Student: How does an antibody grip a surface where lysines and arginine lie among aromatic and aliphatic side chains? That is the problem at this site on the bacterial ribonuclease P protein component.

The target sequence is: MLPKENRLQSRDFKIVYKQGKKYRGKYGMLIVTRNNTEQESRIGFVVSKKIGNAVMRHRMTRILREICRDIFKNREKEKGFKCIYVAFEYCNSSLVLRDELSKHFKNAFRDFKKS

The starting antibody Fv is: VH: EVQLVESGGGLVQPGGSLRLSCAASGFTFDYTSMNWVRQAPGKGLEWVGEIIILDNIQTTHYAESVKGRFTISRDDSKNSLYLQMNSLKTEDTAVYYCAREPLLSIPPRNPSDLTAPWGQGTTVTVSS VL: DIVMTQTPLSLSVTPGQPASISCKSSQSIETLSDVNKLNWVLQKPGQSPQRLIYEASNRSSGVPDRFSGSGSGTDFTLKISRVEAEDVGVYYCMQIYTNTTFGQGTKLEIK

Computed backbone of the complex, before any changes:
Amino acid sequence: MLPKENRLQSRDFKIVYKQGKKYRGKYGMLIVTRNNTEQESRIGFVVSKKIGNAVMRHRMTRILREICRDIFKNREKEKGFKCIYVAFEYCNSSLVLRDELSKHFKNAFRDFKKS
Amino acid sequence: EVQLVESGGGLVQPGGSLRLSCAASGFTFDYTSMNWVRQAPGKGLEWVGEIIILDNIQTTHYAESVKGRFTISRDDSKNSLYLQMNSLKTEDTAVYYCAREPLLSIPPRNPSDLTAPWGQGTTVTVSS
Amino acid sequence: DIVMTQTPLSLSVTPGQPASISCKSSQSIETLSDVNKLNWVLQKPGQSPQRLIYEASNRSSGVPDRFSGSGSGTDFTLKISRVEAEDVGVYYCMQIYTNTTFGQGTKLEIK
């Protein structure tokens, strides 16, 4: 389960969507911004109804939440990130989704170090 | 064909309420920003507010001049948006347009995903 | 709010001649993906607005190629290479980087 402090708040979706840097993969896209003055990193998930039924969507979302919880815990020095992950293709493999998301976050952490 | 049609305008007294409708055809509300924009007589365009729809997530945003008085909502069964206007003032007198702003950061599924139609407008007059 | 300033506010052009409209934003409207969140819209007499240009330089479908947009960051320009009678109306720049704001409008007339 994703801790409450790592959940993107409704007021921030517009900013992330409109201004964020995009990292596109096979199953989805990670959109990232950063506010260096904030203590927490946060993420929201958009899992399209086009992907499948409610059971499939809940399963994929749960996997994504677990991966992101682990990434944020392992990278506590990476503060102030605000992210949206948009899923456009179903995947029920934690290994595959973790590989895609880890690559996206690695690139984002590198790109935003210079800001 | 992608189209937006506003309705519900009329004459109302200050302090009154009115609900505008925006009926969409040729697309559904999915990965889009839907906007209300008004134009007072002889004046330029002024943004009123928006609803941003990211499939299962939606957020609303308003101009300071209308925040707390106006509310944007949607009814998917009618493929329609609404602007509920309360505590109306004479300065709210305008033609009200609904307009689609596509979410270009999301991969388009078809050519209509890139369109940015405006409706024909509906007139609101707030006067004693 | 981001203030959008258009110049000139009025423009009278002989048919066939070029026209140029400037739009400046009070802060950068360029995203972290290098996208400028600027539209140009035209409101012809008695009509609703219609989008001409999105993302500063992309023409909307059906817009003639005599219309071109350019610029980045805070400074943007709309050019019409050869003005025609059907081009009369009010031109607005429109930023969608934050809450949408419009320029004051530029009224284009034929001399």

Tutor: It has to accommodate both kinds of chemistry. Every structure and binding outcome here is a model's prediction, with nothing measured experimentally. Numbering runs sequentially along each chain; binder residues carry VH or VL, and the others are the target's.

Student: Does VH R109K do anything to binding at all?

Tutor: Not really, it's predicted to be neutral. The CDR-H3 arginine rests against target K50 despite their like charges. Lysine keeps the charge and only grazes K50. The parent, meaning the best design so far, stays as it is.

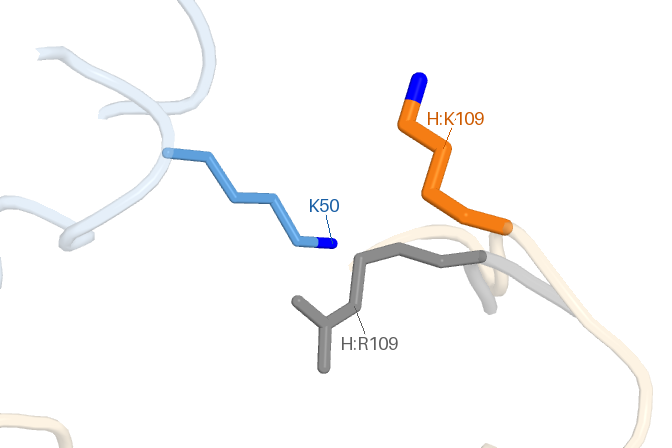
VH R109K beside target K50, with the old side chain gray, the new one orange and the target blue. The close-ups each come from a single predicted structure, whose polar contacts are dashed; some don't hold up in repeat predictions, and the text doesn't count them.

Student: How does VL K37L look for binding?

Tutor: Very promising: predicted binding improves greatly. The CDR-L1 lysine hardly reaches target K18, whereas leucine packs against it. Probably this removes a repulsion and gives the hydrocarbon stem of K18 a nonpolar partner. The pose also shifts, costing the salt bridge from VH E50 to K18 and the contact of VH P107 with F88. This mutant becomes the parent.

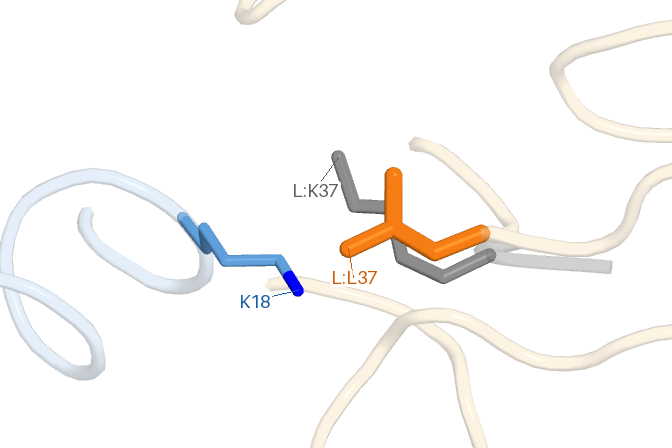
VL K37L beside target K18.

Student: How does binding shift, if at all, with VH D55G?

Tutor: It shifts upward in the prediction. The CDR-H2 aspartate lies against target K49 and hydrogen-bonds to its backbone, while glycine just brushes V46 and S48. The pose moves, and VH Y31 gains contact with V86. Glycine's small size or flexibility may let the loop settle better. The mutation is carried forward.

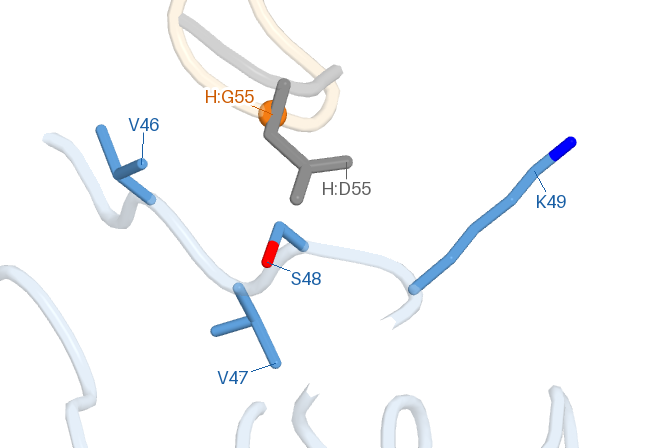
VH D55G with target V46, V47, S48 and K49.

Student: Would you expect VL L37E to improve, impair or maintain binding?

Tutor: It likely impairs it. Glutamate gives up leucine's packing on target K18 and forms no salt bridge in return. Elsewhere, VH S105 gains a hydrogen bond to K22 and VL L32 loses contact with T33. Since leucine beats both lysine and glutamate, nonpolar packing seems to matter more here than charge. Leucine stays.

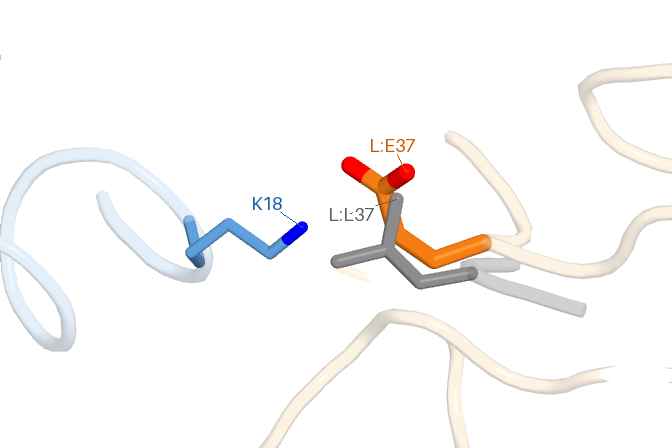
VL L37E beside target K18.

Student: Does VL Y97M affect binding?

Tutor: Not appreciably, by the prediction. Both residues at this CDR-L3 position lean on target Q19 and hydrogen-bond to it through their backbone, so the ring appears dispensable. VL L32 loses its T33 contact, and the parent keeps tyrosine.

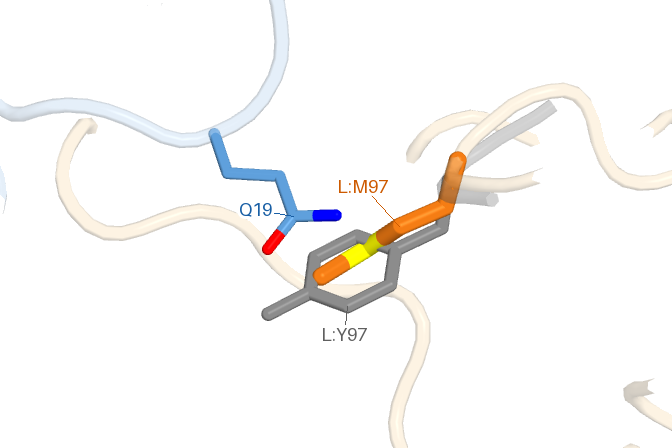
VL Y97M beside target Q19.

Student: What is the outlook for VH L54K?

Tutor: Very poor; modelled binding deteriorates sharply. This CDR-H2 leucine sits against target Y17 and V46. Lysine touches both, and F13 too, but probably pays heavily for bringing a charge into a hydrophobic patch. Contacts elsewhere also change, with losses including VH S105's packing on Y17 and VL S33's hydrogen bond to the G20 backbone. Leucine is retained.

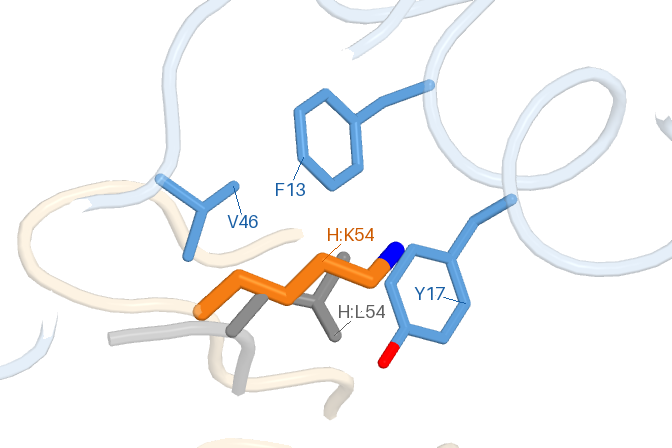
VH L54K with target F13, Y17 and V46.

Student: Which way, if either, does binding move with VH I52F?

Tutor: Upward, as computed. In CDR-H2, isoleucine contacts target K14, while phenylalanine spans K14 and Y17. The larger ring plausibly fills the space better. Alongside, VH L54 reaches I84, the VH S105 backbone hydrogen-bonds to Y17, and VH Y31 trades V86 for K50. This mutant is the new parent.

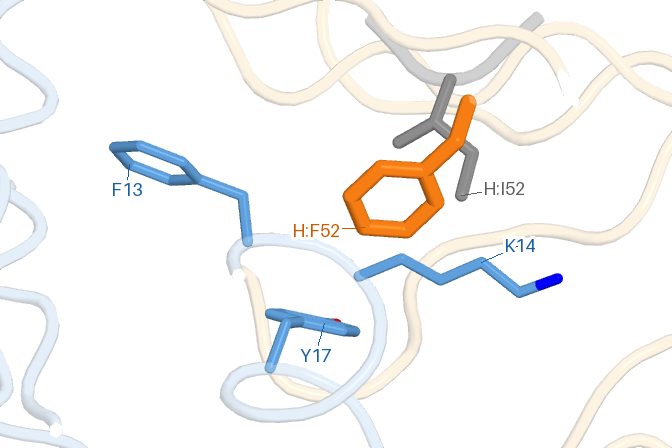
VH I52F with target F13, K14 and Y17.

Student: What is your estimate for VL I96V?

Tutor: It likely maintains binding. This CDR-L3 residue hydrogen-bonds to target K18 through its backbone, which valine does as well. A salt bridge appears between VH D30 and K50 without evident benefit, so the parent stands.

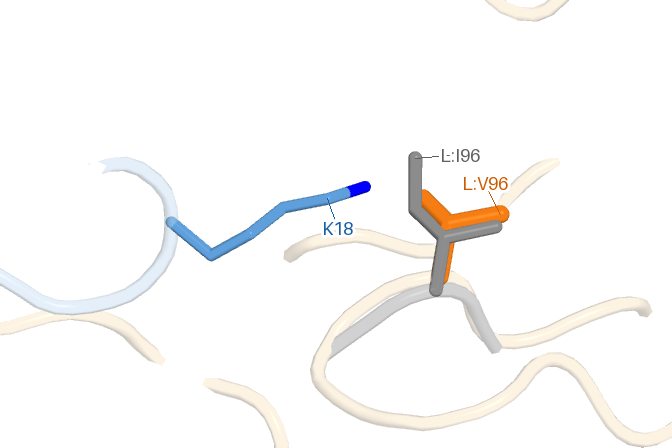
VL I96V beside target K18.

Student: Does VH S105N make any difference?

Tutor: Hardly any to predicted binding. In CDR-H3, asparagine preserves serine's packing on target K22 and M29 and its backbone hydrogen bond to R24. Both it and VH I106 lose contact with Y17, and the contacts don't explain why that costs so little. Serine stays.

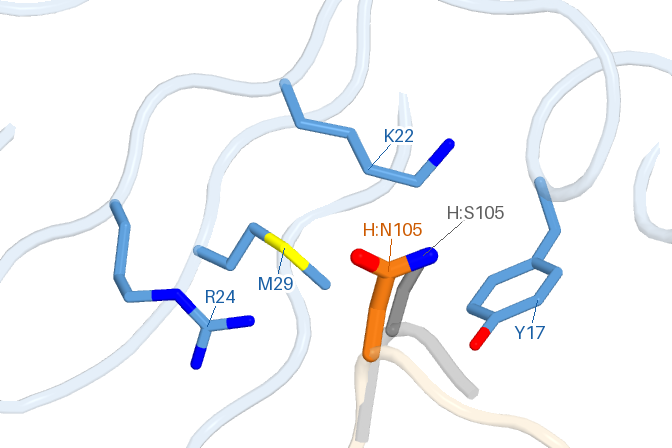
VH S105N with target Y17, K22, R24 and M29.

Student: How does VH E50D look?

Tutor: Unremarkable, with computed binding about the same. The shorter CDR-H2 acid stops packing against target K14 but keeps the salt bridge, which may be what counts. VH F52 also picks up F13. The parent keeps glutamate.

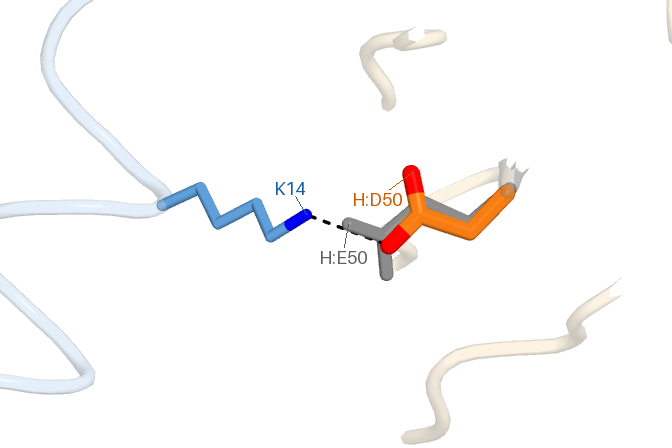
VH E50D beside target K14.

Student: Can you tell me whether binding shifts with VL Y97F?

Tutor: It doesn't noticeably shift in the model. Without the hydroxyl, the packing and backbone hydrogen bond to target Q19 persist, as they do with methionine. VH R109 comes to rest against K50. The mutation isn't adopted.

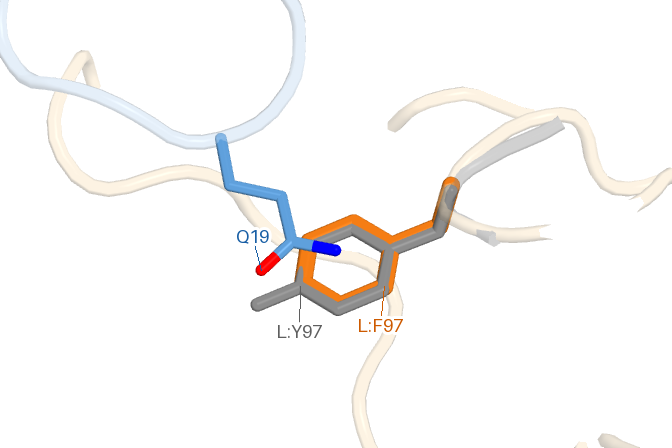
VL Y97F beside target Q19.

Student: Should VL T98Q improve, impair or maintain binding?

Tutor: It is expected to maintain it. The CDR-L3 threonine only skims target K14, K18 and Q19, and glutamine skims K14 and Q19. Neither seems to contribute much, and threonine remains.

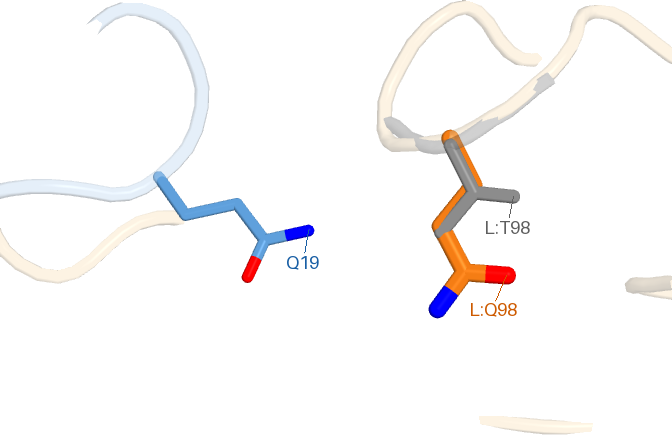
VL T98Q beside target Q19.

Student: Does VH S105D do anything to binding?

Tutor: Not really, it's modelled as neutral. Aspartate keeps the backbone hydrogen bonds to target Y17 and R24 and adds a salt bridge to K22. However, neither it nor VH I106 now packs against Y17, so gain and loss may cancel. The parent is unchanged.

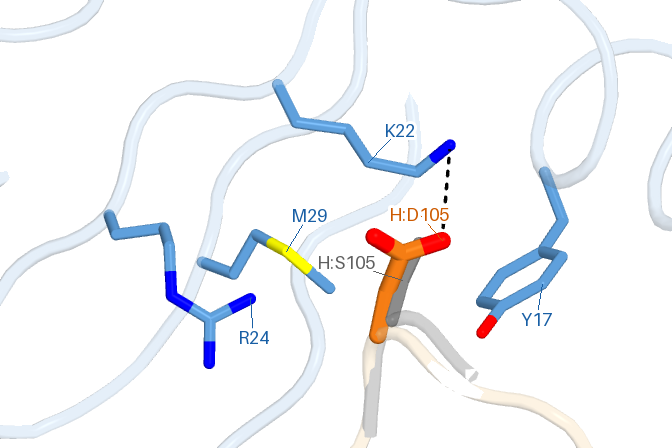
VH S105D with target Y17, K22, R24 and M29.

Student: How does VL N99P fare?

Tutor: Predicted binding is essentially level. The CDR-L3 asparagine hydrogen-bonds to target K14, while proline makes only glancing contact, suggesting that this bond is worth little overall. Asparagine stays.

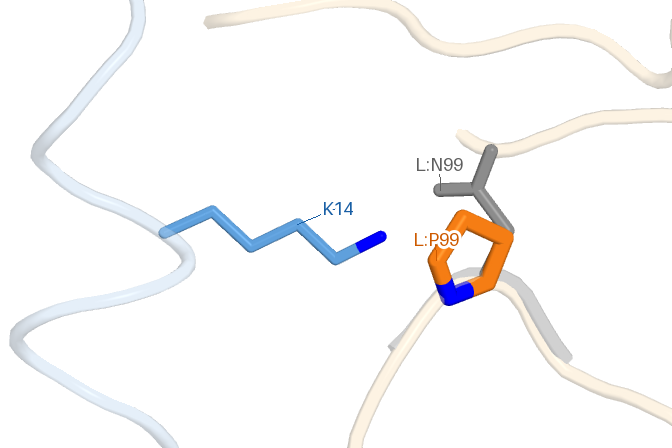
VL N99P beside target K14.

Student: Which design is best overall?

Tutor: The one with VL K37L + VH D55G + VH I52F. It is predicted to bind far better than the start, and its interface is modelled with confidence.

Its sequence is: VH: EVQLVESGGGLVQPGGSLRLSCAASGFTFDYTSMNWVRQAPGKGLEWVGEIFILGNIQTTHYAESVKGRFTISRDDSKNSLYLQMNSLKTEDTAVYYCAREPLLSIPPRNPSDLTAPWGQGTTVTVSS VL: DIVMTQTPLSLSVTPGQPASISCKSSQSIETLSDVNLLNWVLQKPGQSPQRLIYEASNRSSGVPDRFSGSGSGTDFTLKISRVEAEDVGVYYCMQIYTNTTFGQGTKLEIK

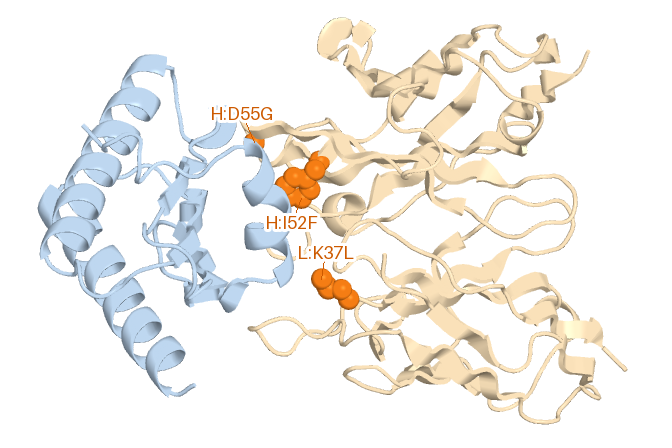
The final complex, with the target pale blue, the binder pale orange and side chains that differ from the start as orange spheres.

Student: So what does this target want from a binder?

Tutor: The predictions favor nonpolar packing, even beside lysines: leucine at VL 37 against target K18, phenylalanine at VH 52 across K14 and Y17, and leucine at VH 54 against Y17, V46 and I84. Next door, at VH 55, they prefer glycine to aspartate.

Around that core, either acid at VH 50 pairs with K14. VL 96, VL 97 and VH 105 make backbone hydrogen bonds and tolerate the substitutions tried, and an extra salt bridge brings no automatic gain. The predictions argue against lysine or glutamate at VL 37, and strongly against lysine at VH 54.